Reading a binder against ribosomal protein uL24, one mutant at a time

The target is large ribosomal subunit protein uL24 from the Patescibacteria group; the chain used may be only one domain of it. The binder is a 93-residue minibinder. Nothing here was measured: the complexes are predicted structures, and each verdict on binding is computed from how the predicted interface scores. Whether any of these designs really binds is unknown.

Target sequence: MKLKVNDTIEVLSGRDKGKRGKVTQFFRPEGLVVVEGVNIRFKHLRARRRGEVGQRVQFAAPLQLAKVQLICPHCNKRTSVAATMVDDKRVRSCKKCSQAI
Starting binder sequence: DREWIRNLPETDGPFVVPFRFRGRTYELRFRFERRGDVVYAKARVYENGRLILVVELRARASIREAAERAVDIIEEFLDDGPRRDVIKADFLQ

Here is the predicted structure of the unmutated complex.
């Protein structure tokens, strides 16, 4: 089972090691993930039209999927998932506490 | 180059539009949602079938104005070169 948008992850290496955040976007062919609050940067946009002011916009640069790990919302530990069947639906379960994620 | 914006209806979308910028061709995919006087816009930029940029913004504006602001952001980031980024912008002042 793969990570999903809205999963909580922990950064395993690099300058943001140990930070936790929610997944907001994948770039799956590249093996990349964007995490809320991680790799946040700013870029100034110049005014393009008369009467407008320039603005600073926030953006998040992605991380490699190999550098993050899922945090179980129930046991709050770094974990992996197993696929299980509940009511004929595939669900992810935490390998440490066995609860569905 | 932005003439298609002038013809956008005031609806949620989705809208799929070819977009040419500095000799490269992209596909822009927009959705909008009006909540009171605020428009939430999400734009996804594809090159050669690959998602390369996501813009999320909110503005006190028309859908056409929100689209203009999203394209402004897209152009600024495409000028920096190809990167995978998610951009968040507020135009609520």
């Amino acid at each position: 089972m793969k990570l999903k948008v809205n999963d909580t992850i922990e950064v395993l290496s690099g300058r943001d090691k140990g930070k936790r955040g929610k997944v907001t976007q994948f770039f799956r062919p590249e093996g990349l993930v964007v995490v809320e609050g991680v790799n946040i940067r700013f870029k100034h946009l110049r005014a393009r039209r008369r009467g407008e002011v320039g603005q600073r916009v926030q953006f998040a640069a992605p991380l490699q999927l190999a550098k993050v790990q899922l945090i179980c919302p129930h046991c709050n530990k770094r974990t992996s998932v197993a696929a299980t069947m509940v009511d004929d639906k595939r669900v992810r379960s935490c390998k440490k506490c066995s609860q569905a994620i | 180059d932005r003439e298609w914006i002038r013809n956008l209806p005031e609806t949620d979308g989705p809208f799929v539009v070819p977009f040419r910028f500095r000799g490269r061709t992209y596909e822009l995919r927009f959705r909008f949602e009006r909540r009171g006087d605020v428009v939430y816009a999400k734009a996804r930029v594809y090159e050669n079938g690959r998602l390369i940029l996501v813009v999320e913004l909110r503005a006190r504006a028309s859908i056409r104005e929100a689209a203009e602001r999203a394209v402004d952001i897209i152009e600024e980031f495409l000028d920096d070169g190809p990167r995978r980024d998610v951009i968040k912008a507020d135009f609520l002042q």

In its predicted pose, the starting binder uses three surfaces. Helix 2 lines up acids against the target's basic stretch: E68, D72, E75 and E76 form salt bridges with R48, R49 or both, and D80 pairs with K43. On the same helix, I73 packs on the target's L45, and F77 on K43, V57 and F59. Strand 5 runs beside a target strand, with backbone hydrogen bonds from V86 to A60 and from K88 to Q58. Strand 4 and the loops add L51 on F27, V54 on Q25, F91 on Q55, and R84, which packs on F27 and L32 and pairs with E30. Each mutant below is compared with the parent, the best design so far.

1. Q: E75R and D90A are made together. In the parent, E75 on helix 2 forms a salt bridge with the target's R48, while D90 on strand 5 only grazes Q55. What happens when an acid facing arginine becomes a base?
A: The mutant is predicted to bind far more weakly, so the parent stays. The model finds no reliable placement, so new contacts can't be read. A likely factor is repulsion between R75 and R48, though D90A changes too.

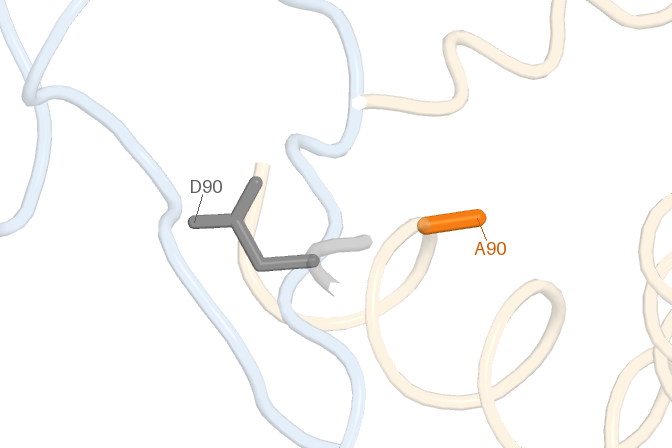
D90A on the earlier pose, with the old side chain gray and the new one orange; no target residue, which would be blue, is close enough to be drawn. Each close-up shows one of several predicted models, with close polar atoms joined by dashes; the description keeps to bonds found in a majority of the models.

2. Q: E75R returns, now with I87L. I87 on strand 5 packs on the target's V57 and F59. Can a leucine, equally greasy but differently shaped, serve there beside the charge reversal?
A: This mutant ranks far worse, and the parent is kept. Again there is no trustworthy pose. Like charges at R75 and R48 may contribute, but the share owed to I87L is unknown.

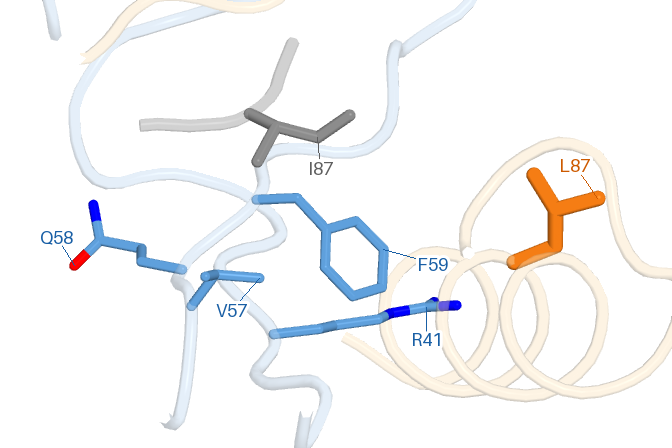
I87L on the earlier pose, near the target's R41, V57, Q58 and F59.

3. Q: F77M and F91Q target two aromatic residues. F77 on helix 2 packs on the target's K43, V57 and F59; F91, in the loop at the end of the chain, packs on Q55. Are the rings needed?
A: The mutant is expected to be a weaker binder, and the parent stands. The pose shifts. M77 still packs on V57 and F59 but no longer on K43, and Q91 merely brushes Q64. Losing aromatic surface probably hurts, without showing which position matters more.

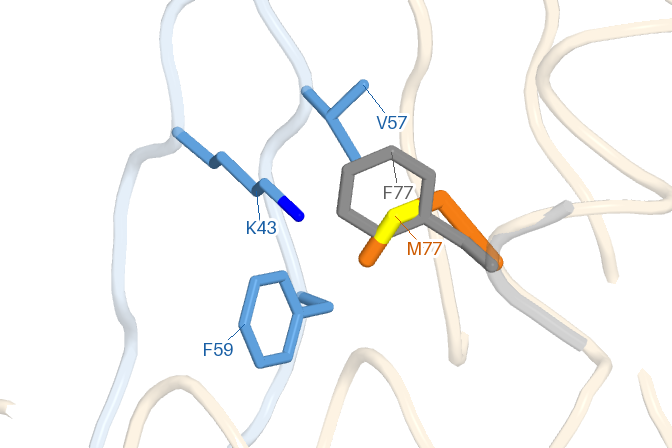
F77M with the old binder laid onto the new pose, near the target's K43, V57 and F59.

4. Q: V54M and R83M put two flexible, greasy side chains in place. V54 on strand 4 packs on the target's Q25, and R83, in the loop before strand 5, only skims F59. Does extra reach help?
A: The mutant scores level with the parent, which remains. In a different pose, M54 packs on Q58 and its backbone hydrogen-bonds to Q58, while M83 packs on F27, V34, F59 and P62. More contact brings no predicted gain, and the contacts don't explain why.

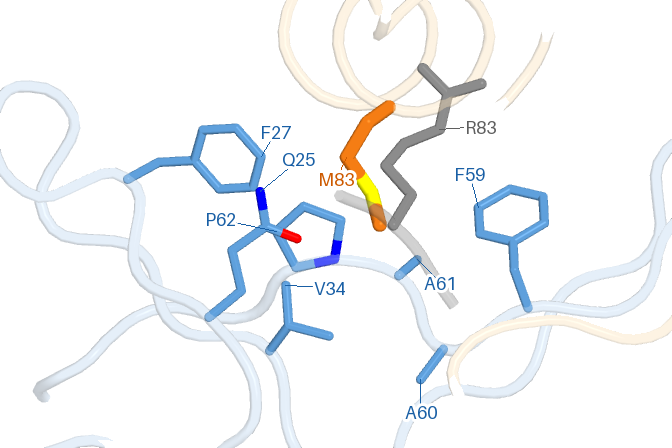
R83M with the old binder laid onto the new pose, near the target's Q25, F27, V34, F59, A60, A61 and P62.

5. Q: E76W and A89V both add bulk. E76 on helix 2 packs on the target's L45 and pairs with R48; A89 on strand 5 is a small residue packed on V57. Is there room?
A: This pair is computed to be strongly unfavorable, so the parent is unchanged. No dependable pose emerges. W76 cannot keep the charge pairing with R48, which may be part of the cost, but A89V could matter as much.

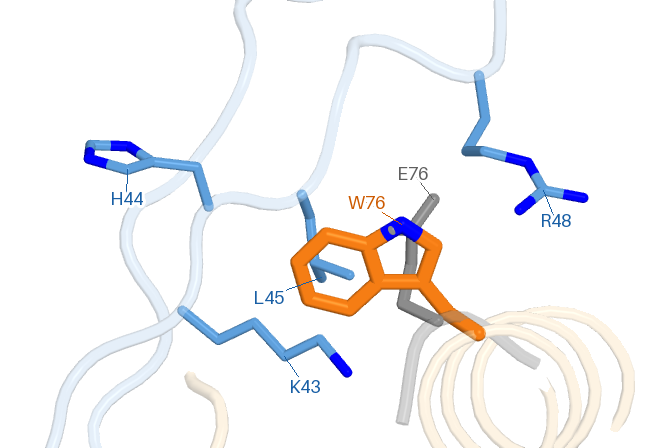
E76W near the target's K43, H44, L45 and R48.

6. Q: V54S and F77Q swap greasy side chains for polar ones. V54 packs on the target's Q25, and F77 on K43, V57 and F59. Can polar groups hold these places?
A: The mutant scores far below the parent, which is retained. The prediction doesn't settle on a pose. Glutamine is a poor substitute for a ring against V57 and F59, a plausible reason, though V54S is not separated from it.

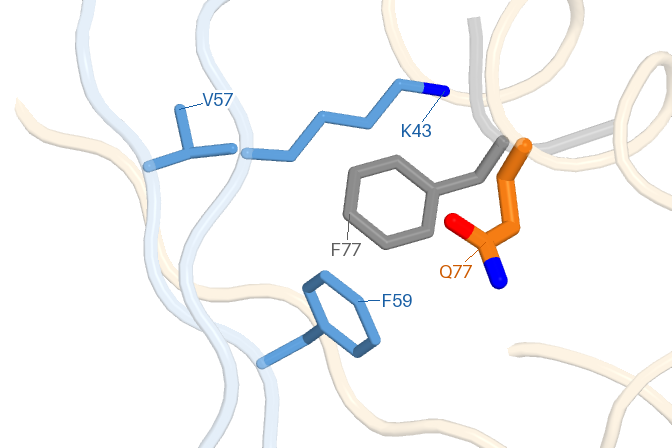
F77Q near the target's K43, V57 and F59.

7. Q: K88N and F91N fall near the end of the chain. K88 on strand 5 meets the target's Q58 through a backbone hydrogen bond, and F91 packs on Q55. What if both become asparagine?
A: A much weaker binder is expected, and the parent holds. The pose is too uncertain to list contacts. Small, polar N91 can't replace the greasy surface of F91, which may explain some of the drop; the part played by K88N is open.

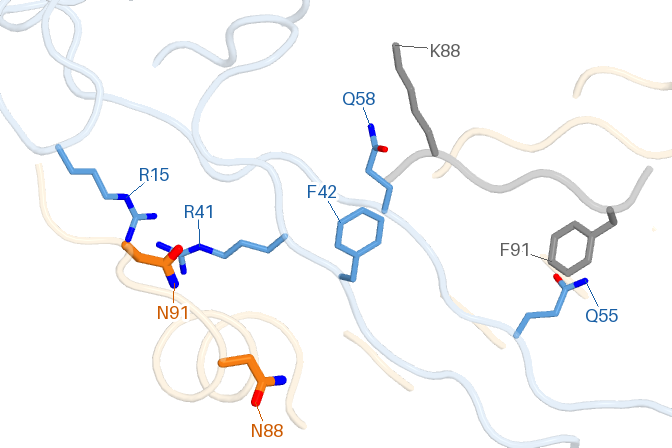
F91N and K88N on the earlier pose, near the target's R15, R41, F42, Q55 and Q58.

8. Q: R69K and K88Y are paired. R69 on helix 2 just grazes the target's E52, and K88 keeps its backbone hydrogen bond to Q58. What does a ring at 88 do?
A: The mutant is predicted to bind more tightly and becomes the new parent. K69 has no lasting target contact. Y88 keeps the backbone bond and also packs on Q58. That added surface may help, but the edits came together and neither earns sole credit.

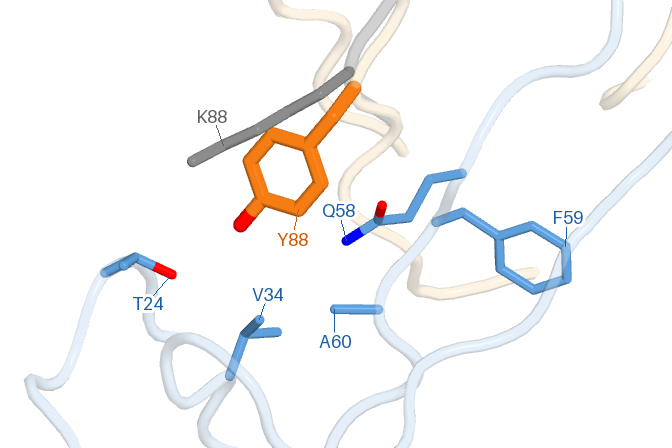
K88Y near the target's T24, V34, Q58, F59 and A60.

9. Q: D72H and A89N come next. D72 on helix 2 packs on the target's R48, pairs with R48 and R49, and accepts some like-charge strain near E52; its backbone also hydrogen-bonds to R48. A89 packs on V57. Can histidine replace the acid?
A: This mutant ranks far worse, leaving the parent in place. It has no clear predicted pose. Histidine lacks the negative charge that suits two arginines, a probable factor, while A89N puts a polar group beside V57.

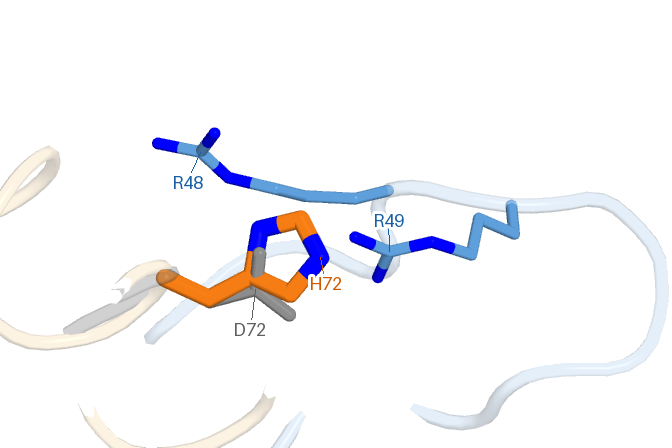
D72H on the earlier pose, near the target's R48 and R49.

10. Q: D72E keeps the charge but lengthens the side chain, and D85W replaces an acid with a large ring. D72 has the R48 and R49 contacts just described; D85, at the start of strand 5, packs on the target's F59. Do they work together?
A: Computed binding is far less favorable, so the parent stays. In a changed pose, E72 pairs with R48 but not R49, while W85 packs on K43, L45, V57 and F59. The larger contact at 85 doesn't rescue the mutant; perhaps the bulky ring forces the shift.

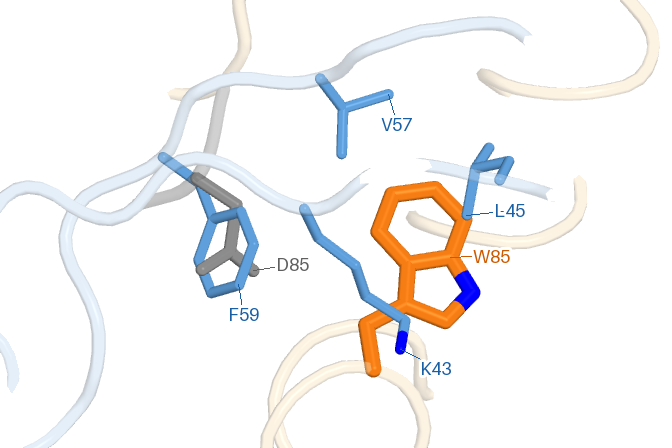
D85W with the old binder laid onto the new pose, near the target's K43, L45, V57 and F59.

11. Q: I52L and E76Y are tried. I52 on strand 4 hardly reaches the target's F27; E76 packs on L45 and pairs with R48. Can tyrosine stand in for this acid?
A: The mutant comes out about even, so the parent is kept. L52 still hardly reaches F27. Y76 packs on L45 and R48, its side chain hydrogen-bonds to the backbone of R46, and its own backbone bonds to K43. D72 loses its backbone bond to R48. Tyrosine's mix of ring and polar group may offset the lost charge.

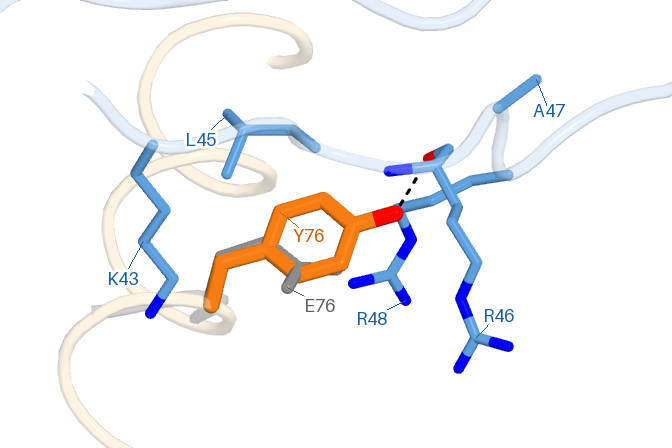
E76Y near the target's K43, L45, R46, A47 and R48.

12. Q: P82Y and R84Y place two tyrosines in the loop between helix 2 and strand 5. P82 has no steady target contact, whereas R84 packs on F27, E30 and L32 and pairs with E30. Is the lost charge affordable?
A: The mutant scores above its parent and replaces it. Y82 packs on K43 and F59, and Y84 keeps all three packing partners without the salt bridge. Elsewhere, E76 now packs on and pairs with R46, and D80 packs on K43. New aromatic surface is a likely contributor, shared between the edits.

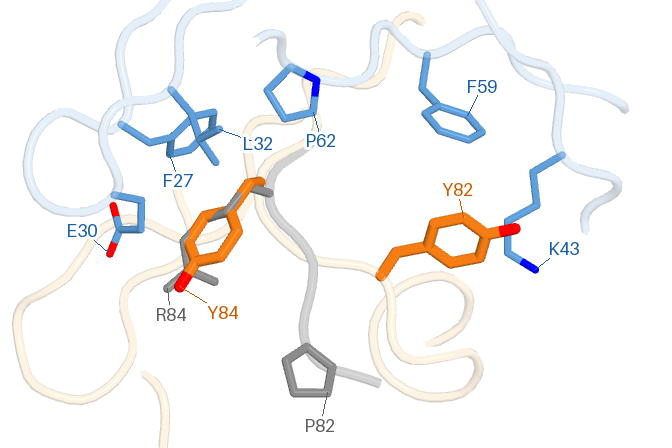
R84Y and P82Y near the target's F27, E30, L32, K43, F59 and P62.

13. Q: F77W enlarges a ring, and D85V turns an acid greasy. F77 packs on the target's K43, V57 and F59; D85 packs on F59. How does the pair fare?
A: It is expected to be a stronger binder, and it becomes the parent. W77 touches the same three residues, while V85 packs on F59, A60 and A61. F91 gains L45, but L51 loses Q25 and I87 loses V57. A greasy residue at 85 suits these neighbors better than an acid, a reasonable inference that leaves F77W's share unknown.

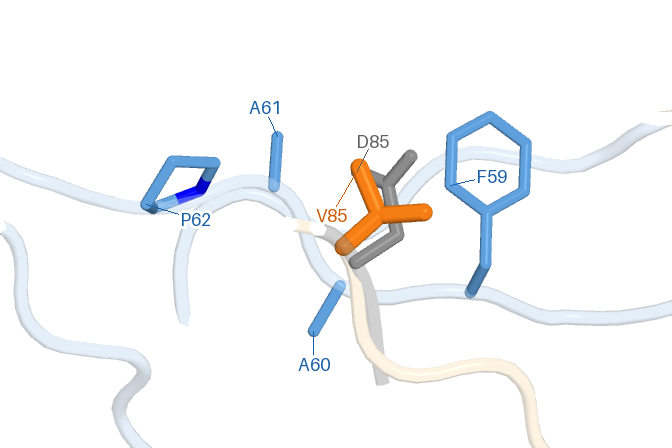
D85V near the target's F59, A60, A61 and P62.

14. Q: I52Y and Y88N revisit two positions. I52 barely reaches the target's F27, and Y88 both packs on Q58 and hydrogen-bonds to it through its backbone. Does the ring at 88 matter?
A: There is no real change in predicted binding, so the parent remains. Y52 touches F27 as lightly as before. N88 loses the packing but keeps the backbone bond, which doesn't depend on the side chain and may be why the swap is tolerated.

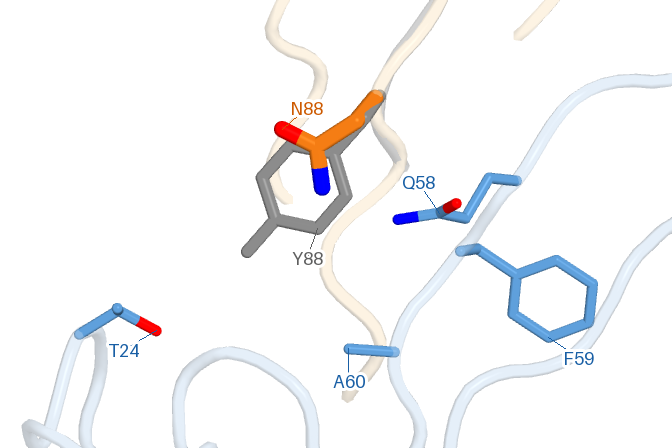
Y88N near the target's T24, Q58, F59 and A60.

15. Q: E75Y and Y88A remove two side-chain contacts: the salt bridge from E75 to the target's R48, and the packing of Y88 on Q58. How much do they contribute?
A: The mutant ranks level with the parent, which is kept. Y75 makes no steady contact, and A88 retains only the backbone bond to Q58. E76 now packs on R48, and the backbone of D90 bonds to Q55. These gains may balance the losses.

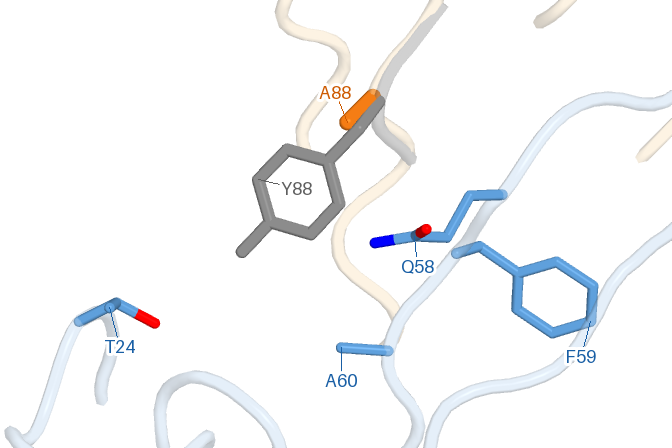
Y88A near the target's T24, Q58, F59 and A60.

16. Q: E75D shortens an acid, and A89I enlarges a small residue. E75 pairs with the target's R48; A89 now barely meets V57. Does filling the space at 89 pay?
A: The mutant is predicted to bind more weakly, and the parent stays. D75 keeps its salt bridge, I89 packs on Q55 and V57, E68 packs on R49, and the backbone of D90 bonds to Q55. Contacts grow, yet the score falls; isoleucine may be too big for this spot.

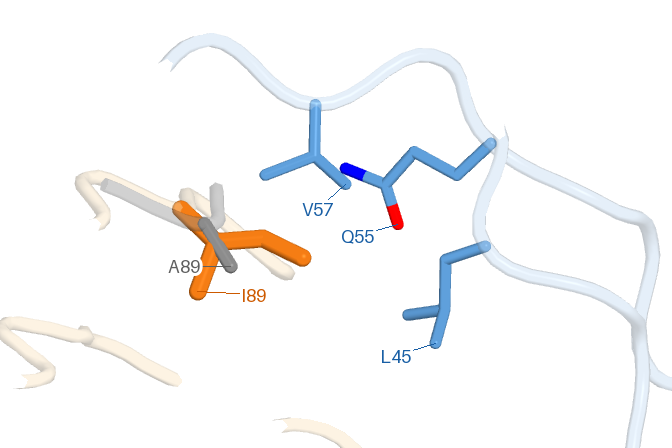
A89I near the target's L45, Q55 and V57.

17. Q: Y82D and V86H both increase polarity. Y82 packs on the target's K43 and F59. V86, on strand 5, packs on Q25 and V34 and has a backbone bond to A60. Can charge and hydrogen bonds take over?
A: The mutant scores far below the parent, which is retained. D82 pairs with K43; H86 bonds to T24, keeps V34 and the A60 backbone bond, but drops Q25. L51 gains Q25 and D90's backbone bonds to Q55, while V85 loses A60 and A61. The lost greasy and aromatic packing probably outweighs the polar gains.

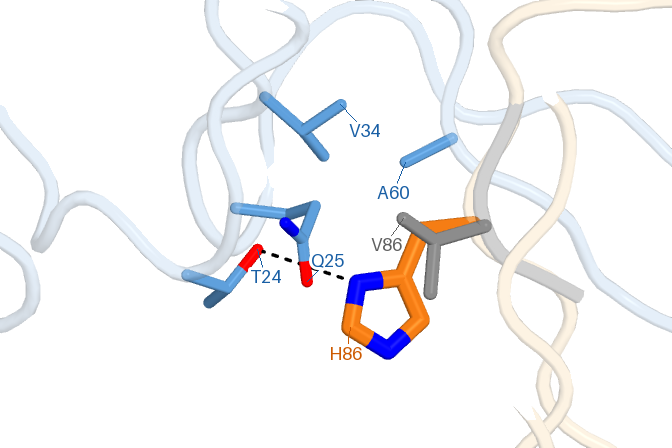
V86H near the target's T24, Q25, V34 and A60.

18. Q: I52F and I73E are combined. I52 scarcely touches the target's F27, while I73 on helix 2 packs on L45, amid acids that face arginines. Would another acid help?
A: The pair is computed to be unfavorable, and the parent holds. F52 changes little at F27. E73 pairs with R48 but gives up L45, and E68 loses its salt bridge with R49. V54 gains F27, and Y88 gains F59 and A60. A charge is a poor match for greasy L45, which may outweigh the new pairing.

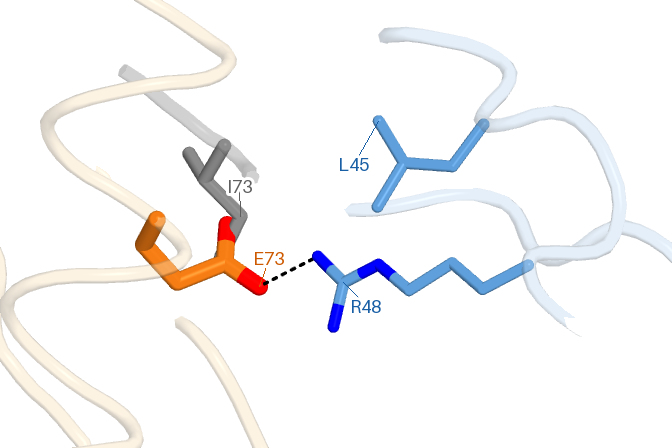
I73E near the target's L45 and R48.

19. Q: E68L and E75D alter two helix 2 acids. E68 pairs with the target's R49, and E75 with R48. Must both stay as they are?
A: The mutant is about as good as the parent, which stays. L68 packs on R49 without a salt bridge; D75 keeps its pairing with R48 and packs on it. V85 loses A60 and A61. The acid kept at 75 may help cover the charge lost at 68.

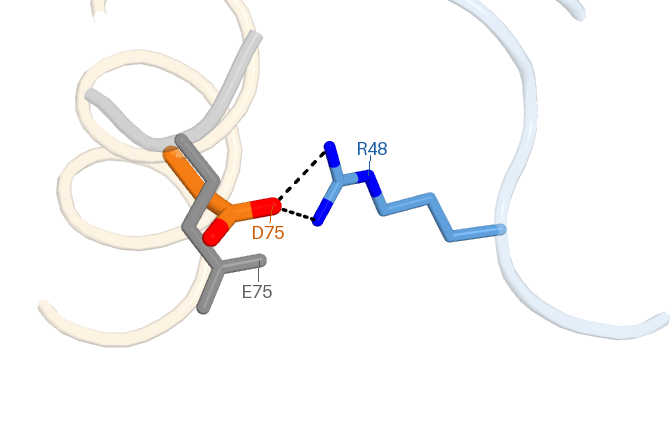
E75D near the target's R48.

The overall best is therefore the mutant from trial 13, carrying R69K, F77W, P82Y, R84Y, D85V and K88Y. It is predicted to bind far more tightly than the starting design.

Final binder sequence: DREWIRNLPETDGPFVVPFRFRGRTYELRFRFERRGDVVYAKARVYENGRLILVVELRARASIREAAEKAVDIIEEWLDDGYRYVVIYADFLQ

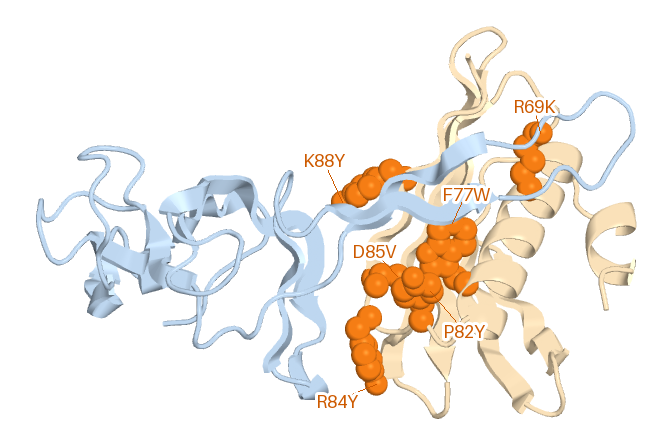
The whole final complex, target pale blue and binder pale orange, with the side chains that differ from the start as orange spheres.

What does this target want from a binder? For its basic patch at R46, R48 and R49, the predictions favor acids on helix 2. D72 looks the most demanding: both replacements, even glutamate, sit in mutants that fall sharply. Position 75 accepts aspartate or tyrosine in level-scoring pairs, but arginine appears only in steep losses, so a positive charge there is best avoided. Position 76 accepts tyrosine, and 68 accepts leucine, at least in the pairs tried.

For the greasy surface around L45, V57 and F59, the predictions favor a large ring at 77 and a greasy residue at 73. Methionine and glutamine at 77, and glutamate at 73, all belong to weaker mutants. Tyrosines at 82 and 84 and valine at 85 accompany gains; tryptophan at 85 does not. Along strand 5, valine at 86 and alanine at 89 look worth keeping, since every replacement tried there comes with a loss. Position 88 is more forgiving, as its backbone bond to Q58 survives several side chains. At 91, phenylalanine is the safer choice over glutamine or asparagine. Because edits always came in pairs, each of these preferences is a lead to test singly, not a settled rule.